User: What is the target, and what are the starting sequences?

Reply: The target is a homolog of the pre-mRNA-splicing factor CWC22 from Protostomia, possibly a single domain of it. The binder is a 124-residue nanobody.

Target: GLLCRSVIQAQAASPTFTHVYAGLVSVINTKFPQIGELMMRRLVIQFRRGFKRNDKALCLSTTRFLAHLVNQQVAHEVIALEILTLLLENPTDDSVEVSIGFLKESGQKLTEVSPRGINAIFERLRNILHEGMIDKRVQYMIEVMFAVRKDGFK

Starting nanobody: QVQLVESGGGLVQPGGSLRLSCAASGFTDYLYPMGWFRQDPGKEREFVAALDGLEGTTAYADSVKGRFTISRDNAKNTLYLQMNNPKPEDTAVYYCARQRLVSGPSDPSKYNYWGQGTQVTVSS

Modelled complex:
Amino acid sequence: GLLCRSVIQAQAASPTFTHVYAGLVSVINTKFPQIGELMMRRLVIQFRRGFKRNDKALCLSTTRFLAHLVNQQVAHEVIALEILTLLLENPTDDSVEVSIGFLKESGQKLTEVSPRGINAIFERLRNILHEGMIDKRVQYMIEVMFAVRKDGFK
Amino acid sequence: QVQLVESGGGLVQPGGSLRLSCAASGFTDYLYPMGWFRQDPGKEREFVAALDGLEGTTAYADSVKGRFTISRDNAKNTLYLQMNNPKPEDTAVYYCARQRLVSGPSDPSKYNYWGQGTQVTVSS
């Protein structure tokens, strides 16, 4: 309870150290898997809250943490793919930006463990680009993300 | 991939009881709301019950409140529907379903994975 809230709060306050907090959770999860489950529950609740409220900052913070938990194999990669699908289903400027930020953090790992899944995500991004319903700045972000993918997420 | 497999269906007498099971495989299903729907041939699927384990909430159709109970065993990754005091109008094929991460318990369009169904027949 209290530990999970404190770690999430600390990560949100210092997002550049997200990999450190995810590493801590990974170590705790190997000995106490019920704490890893509680962490995942709390992060998903916070993401759902952010998504429903159109709270970009909360969505960015929670997906950044979730991406590193996927990279550390604390979280199953299917959760990342389903979050990306949700963000891109009814796209807005903000939801596309959140998905691109999530892909920056998780895309290399997703390519390794779920190449078909990540390909479907990028095909959805291509369709969003063709639809032309989002701001040009965000359209450019999609184009840059295709280049990042081509370079192997460097 | 998510697979949902229902079991426990069959013939039950009015006033008896039956427990349906839905075994989920492949993913951490505790993060996702799950539900039960039922359908007669030629009719639309009808909401029965849903469980949102993250928020600790349940929802039931009015026609089954007080008689049916939805529950989940996280260790077995299995969703249950306990059907007490079933009536002939409860006869249907029962489907287990899983939502995406954002909840909408009674709306079948919010459920992205469905089982094959299990027949429940309530007969005299």

User: Where is the site?

Reply: It is a mostly helical surface where the target's hydrophobic Met40, Val44, Ile45, Ile79 and Leu86 lie among the charged Arg41, Arg48, Glu82 and Glu89, with His76 in an adjoining loop. Numbering is sequential along each chain, without an antibody scheme. All structures and outcomes here are computed, and none is measured. Each step modifies the baseline, meaning the best design so far.

User: What does Tyr32Val + Gly53Leu do to the starting nanobody?

Reply: It ranks far lower. In CDR1, Tyr32 lies against the target's Glu82 and hydrogen-bonds to it, while in CDR2 the Gly53 backbone bonds to the target's Arg41. Valine has no hydroxyl to offer Glu82, a plausible cost, but the variant has no reliable pose to confirm this.

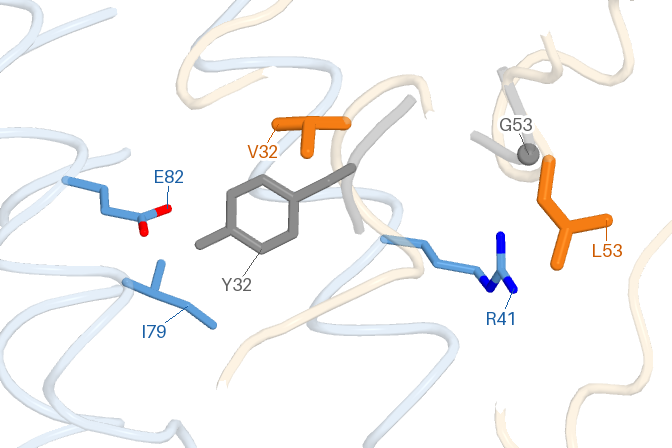
Tyr32Val + Gly53Leu overlaid on the earlier pose near target Arg41, Ile79 and Glu82, with old side chains gray, new ones orange and target residues blue. In every panel, a dashed line is a polar contact in that particular model; the text goes by what most predictions agree on, which may be fewer bonds.

User: And Pro33Ala?

Reply: This is a poorer predicted binder. Pro33 in CDR1 only grazes the target's Arg48, and the alanine variant cannot be placed with confidence. Proline restricts the backbone, so the cost may lie in loop shape.

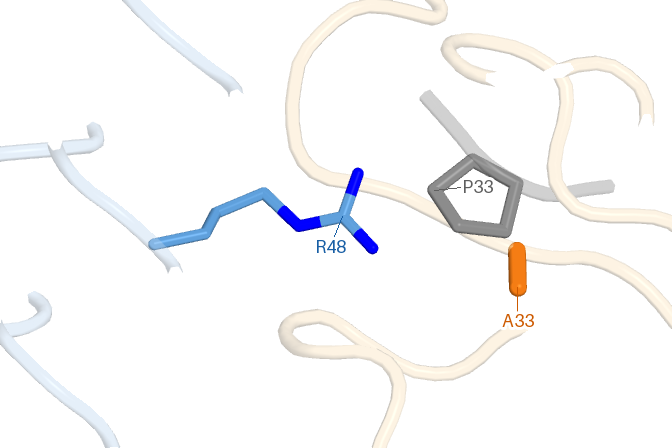
Pro33Ala beside target Arg48.

User: What about Gly53Leu alone?

Reply: It is computed to be unfavorable. The bond to the target's Arg41 uses the backbone, which leucine also has, and the new pose is too uncertain to explain the result. The drop is smaller than in the first step, suggesting that Tyr32Val adds its own penalty.

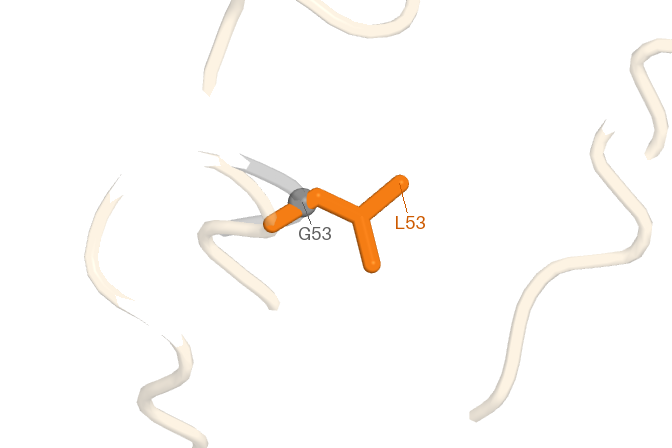
Gly53Leu, with no target residue close enough to be drawn.

User: How does Tyr32Trp + Leu54Ile fare?

Reply: The pair ranks lower. Leu54 in CDR2 nestles against the target's Arg41, Val44, Ile45 and Arg48. Isoleucine branches closer to the backbone, and tryptophan replaces Tyr32's hydroxyl-bearing ring with a bulkier one. Either might fit less well, but no dependable pose emerges.

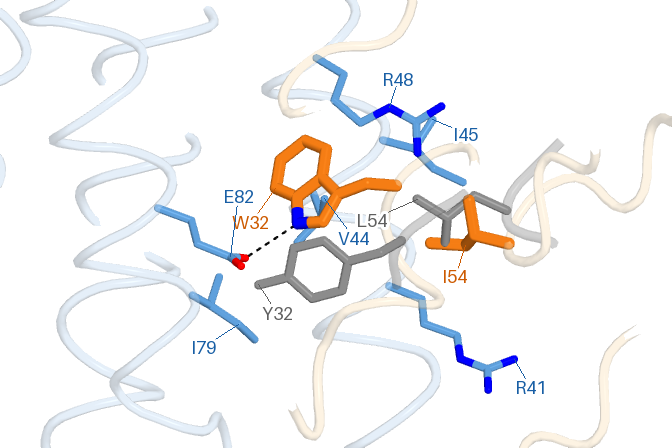
Tyr32Trp + Leu54Ile near target Arg41, Val44, Ile45, Arg48 and Glu82.

User: Leu31Tyr + Asp52Thr?

Reply: Predicted binding is much poorer. Leu31 in CDR1 rests on the target's Met40, Arg41, Val44 and Ile79, and Asp52 in CDR2 forms a salt bridge with its Arg48. Tyrosine could crowd the former patch and threonine lacks the charge for the bridge, though the variant's placement is uncertain.

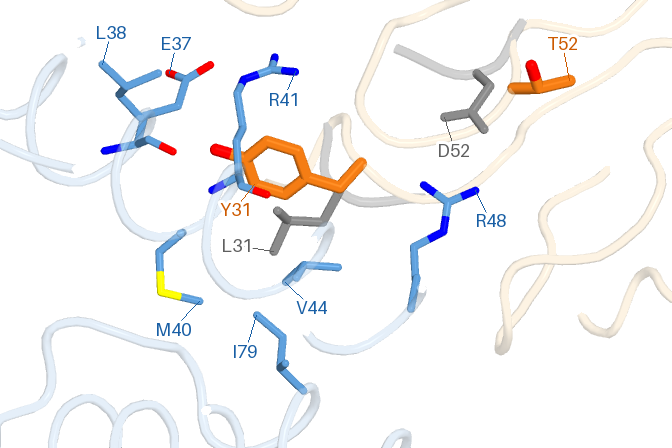
Leu31Tyr + Asp52Thr overlaid on the earlier pose near target Met40, Arg41, Val44, Arg48 and Ile79.

User: What happens with Asp52Arg + Leu101Val?

Reply: It ranks far below the baseline. Arginine would put a positive charge where Asp52 pairs with the target's Arg48. Valine shortens Leu101 in CDR3, which touches the target's Ile83 and bonds to Arg48 through its backbone. Repulsion and lost packing are both plausible, with no trustworthy pose to separate them.

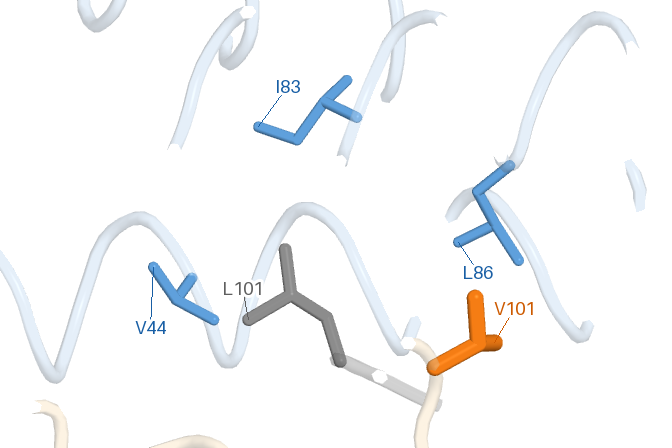
Leu101Val overlaid on the earlier pose near target Val44, Ile83 and Leu86.

User: And Gly53Leu + Lys110Glu?

Reply: This is a much better predicted binder and becomes the baseline. Leu53 keeps the backbone bond to the target's Arg41, while position 110 in CDR3 has no persistent target contact before or after. In CDR1, Gly26 and Thr28 gain hydrogen bonds to the target's His76, and Tyr30 gains packing against its Met40.

Since Gly53Leu alone ranks lower, Lys110Glu makes the difference in this pairing. It may act through overall charge or loop conformation, but it is not tested alone.

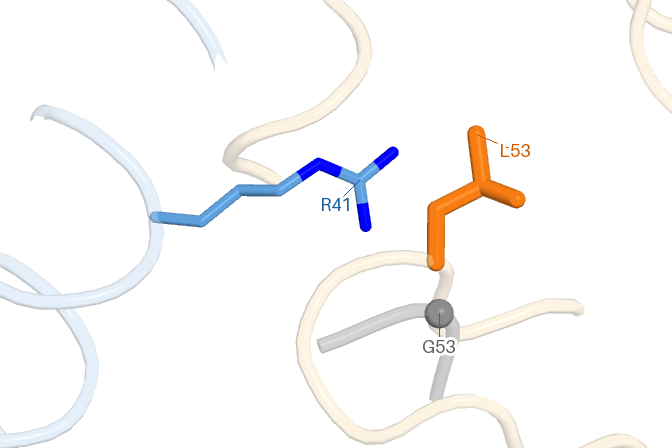
Gly53Leu beside target Arg41.

User: What does Asn112Arg do to that baseline?

Reply: It is computed to be strongly unfavorable. Asn112 in CDR3 just brushes the target's Glu82, and arginine makes no lasting contact despite its complementary charge. The binder also loses Thr28's bond to His76 and Tyr30's packing on Met40, hinting at a wider shift.

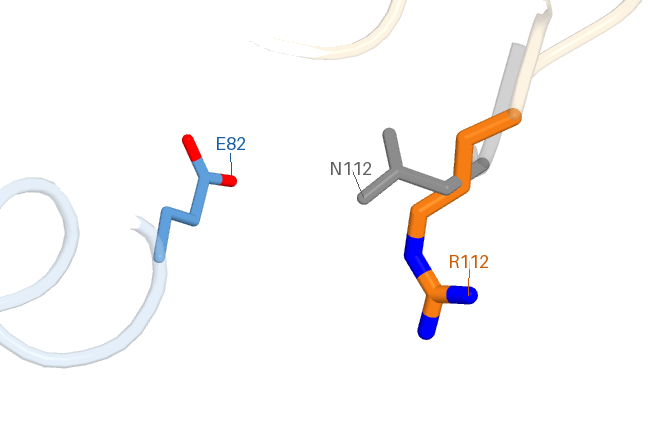
Asn112Arg near target Glu82.

User: Thr28Leu + Tyr32Val?

Reply: That variant ranks much lower. Thr28 hydrogen-bonds to the backbone of the target's His76, which a leucine side chain cannot do, and valine removes the ring lying against its Glu82. Both losses could matter, although the new pose is unresolved.

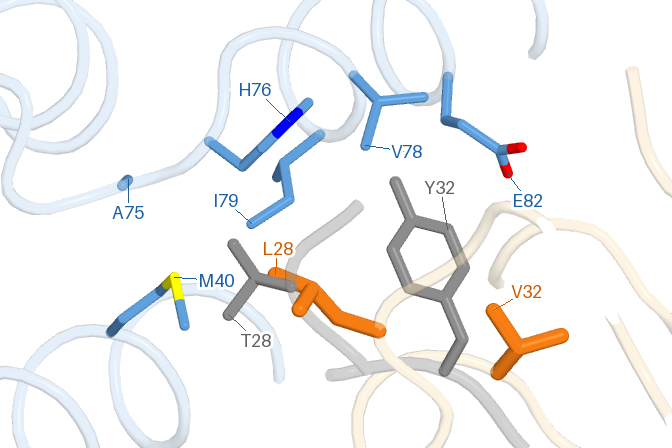
Thr28Leu + Tyr32Val near target Ala75, His76, Ile79 and Glu82.

User: How about Tyr30Phe + Leu53Phe?

Reply: The result is a far poorer predicted binder. Phe30 retains Tyr30's packing on the target's Glu37 and Arg41 but loses Met40, and Phe53 keeps the backbone bond to Arg41. The binder's Gly26 and Thr28 both let go of His76. The missing hydroxyl or the added bulk may displace CDR1.

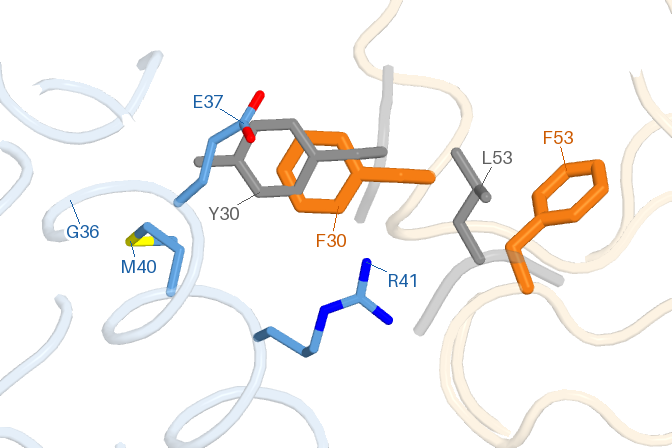
Tyr30Phe + Leu53Phe near target Glu37, Met40 and Arg41.

User: And Tyr32Val + Leu54Ala?

Reply: These are computed to be very unfavorable together. Val32 no longer holds the target's Glu82, and Ala54 keeps only Ile45 from Leu54's broad patch. The binder's Glu55 gains contact with Ile45, but Thr28 loses its bond to His76, Leu31 loses Val44 and Leu101 loses Ile79. The smaller side chains appear to leave the interface underfilled.

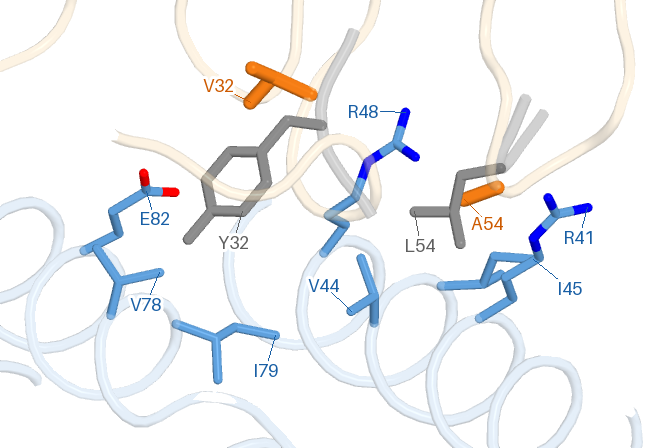
Tyr32Val + Leu54Ala near target Arg41, Val44, Ile45, Arg48 and Glu82.

User: What about Leu53Trp?

Reply: It ranks lower. Leu53's backbone bond to the target's Arg41 gives way to a faint contact. The large indole may push the backbone out of position, though size alone does not describe this site, since leucine's own result depends on its background.

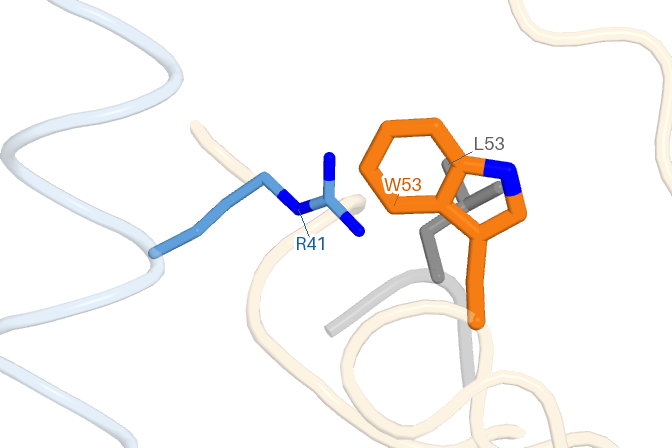
Leu53Trp beside target Arg41.

User: Phe27Leu + Pro33Ile?

Reply: Predicted binding is far poorer. Phe27 lightly touches the target's His76 and Val78, whereas leucine has no stable contact. Ile33, like proline, only skims Arg48. The binder also loses the Gly26 and Thr28 bonds to His76 and Tyr30's packing on Arg41, so one or both substitutions may reshape CDR1.

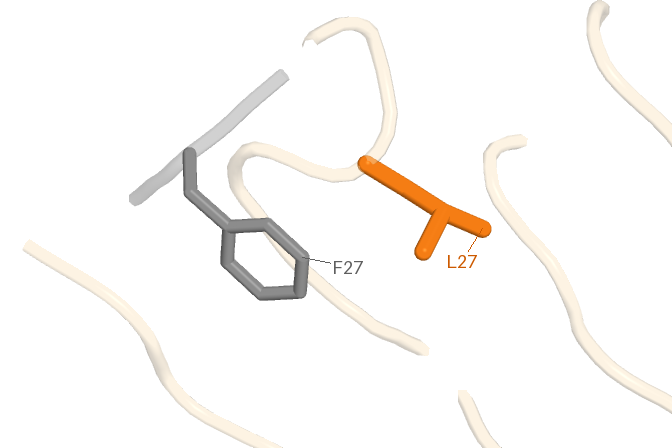
Phe27Leu with the old binder overlaid on the new pose and no target residue close enough to be drawn.

User: How does Tyr32Val + Gln99Met compare?

Reply: It ranks well below the baseline, by a large margin. Gln99 in CDR3 has no regular target contact, while Tyr32 lies against the target's Glu82. Losing the tyrosine is a likely cause, but methionine could contribute, and the model finds no convincing pose.

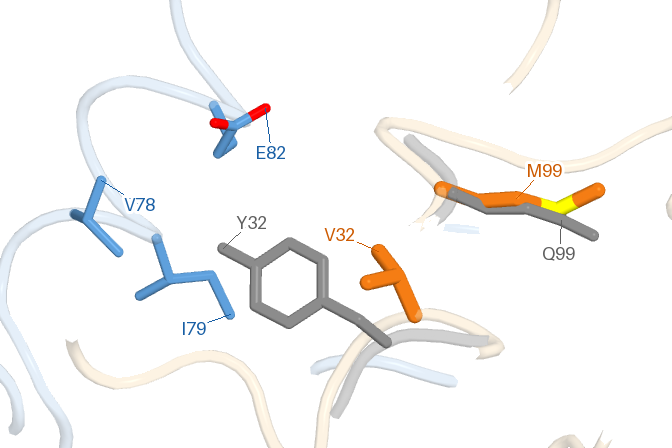
Tyr32Val + Gln99Met overlaid on the earlier pose near target Val78, Ile79 and Glu82.

User: And Asp29Phe?

Reply: It is computed to be favorable and joins the baseline. Neither side chain at this CDR1 position makes sustained contact with the target. In CDR2, however, Leu54 gains a backbone bond to the target's Arg41, and Glu55 packs against its Ile45. The effect seems indirect, perhaps a change in how the loops settle.

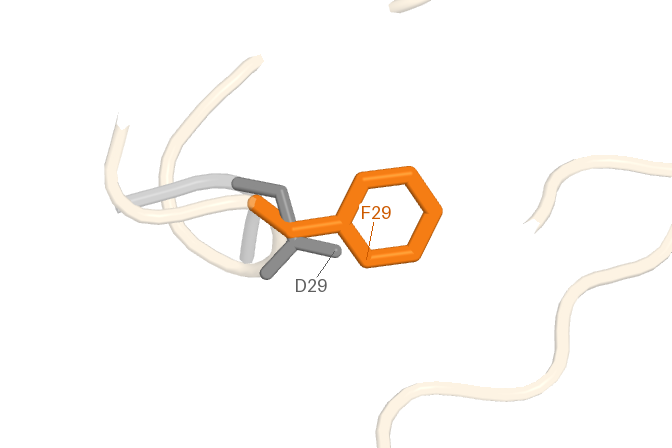
Asp29Phe, with no target residue close enough to be drawn.

User: What does Phe27His + Arg100Lys do?

Reply: It gives a much poorer predicted binder. His27 still grazes the target's Val78 but no longer His76. Lys100 in CDR3 preserves Arg100's salt bridge to the target's Glu89, while Leu101 trades Leu86 for Ile83. These modest shifts do not readily explain so large a drop.

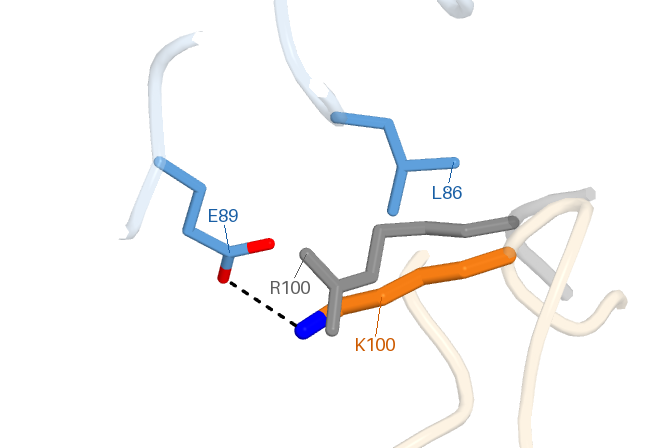
Arg100Lys near target Leu86 and Glu89.

User: Tyr32Asp + Leu101Phe?

Reply: This ranks far lower. In the baseline, Tyr32 packs against the target's Ile79 and Glu82 and hydrogen-bonds to the latter, so aspartate would bring like charges together. Phenylalanine may be too bulky where Leu101 meets the target's Ile79 and Leu86. Both are inferences, as the variant has no reliable placement.

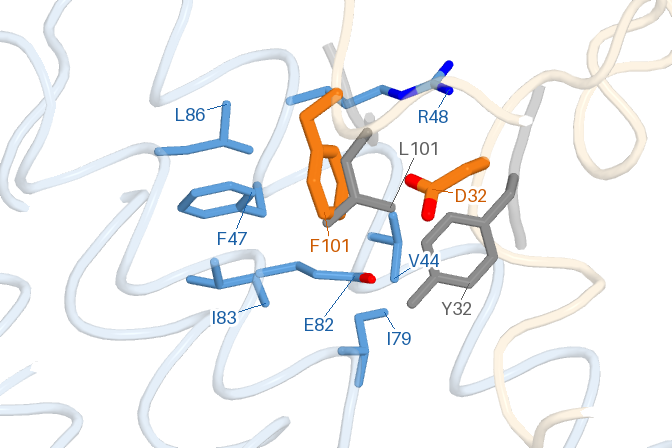
Tyr32Asp + Leu101Phe overlaid on the earlier pose near target Arg48, Ile79, Glu82 and Leu86.

User: And Pro33Ala + Asn112His?

Reply: The pair ranks higher and is carried forward. Ala33 grazes the target's Arg48 as proline does, and His112 gives up asparagine's slight contact with its Glu82. The binder's Leu101 gains Ile83, while Tyr32 loses Ile79. These contacts hardly account for the gain. Pro33Ala alone is unfavorable in the starting design, so His112, the changed background or both may be responsible.

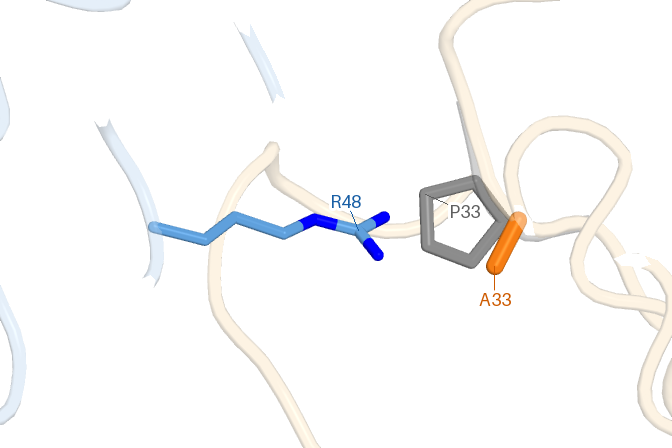
Pro33Ala beside target Arg48.

User: Which design is best overall?

Reply: The one carrying Asp29Phe + Pro33Ala + Gly53Leu + Lys110Glu + Asn112His. It is a far better predicted binder than the start, with a confidently modelled interface.

Final nanobody: QVQLVESGGGLVQPGGSLRLSCAASGFTFYLYAMGWFRQDPGKEREFVAALDLLEGTTAYADSVKGRFTISRDNAKNTLYLQMNNPKPEDTAVYYCARQRLVSGPSDPSEYHYWGQGTQVTVSS

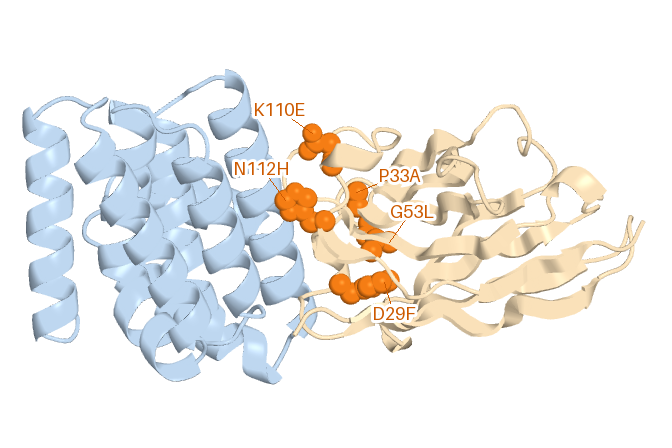
The final complex, with the target pale blue, the binder pale orange and side chains that differ from the start as orange spheres.

User: What does this target want from a binder?

Reply: The predictions favor hydrophobic packing flanked by complementary charges. The binder's Leu31 and Leu54 cover the target's Met40, Val44 and Ile45, while Leu101 and Val102 cover its Phe51, Ile79, Ile83 and Leu86. Acidic Asp52 and Glu55 pair with the target's Arg48, and basic Arg98 and Arg100 with its Glu82 and Glu89.

They also favor Tyr32 hydrogen-bonding to the target's Glu82, Tyr30 against its Glu37 and Arg41, Gly26 and Thr28 bonding to His76, and the backbone at binder positions 53 and 54 engaging Arg41. The binder's Arg72 remains near Arg41, an unresolved pairing of like charges.

The predictions argue against tryptophan at binder position 53 and arginine at 112. Variants replacing Phe27, Tyr32, Asp52 or the leucines at 31, 54 and 101 all rank lower too, although those substitutions always come in pairs, leaving individual blame uncertain. The favored changes add no direct side-chain contacts of their own, which suggests keeping the contacting residues and tuning the loop positions around them.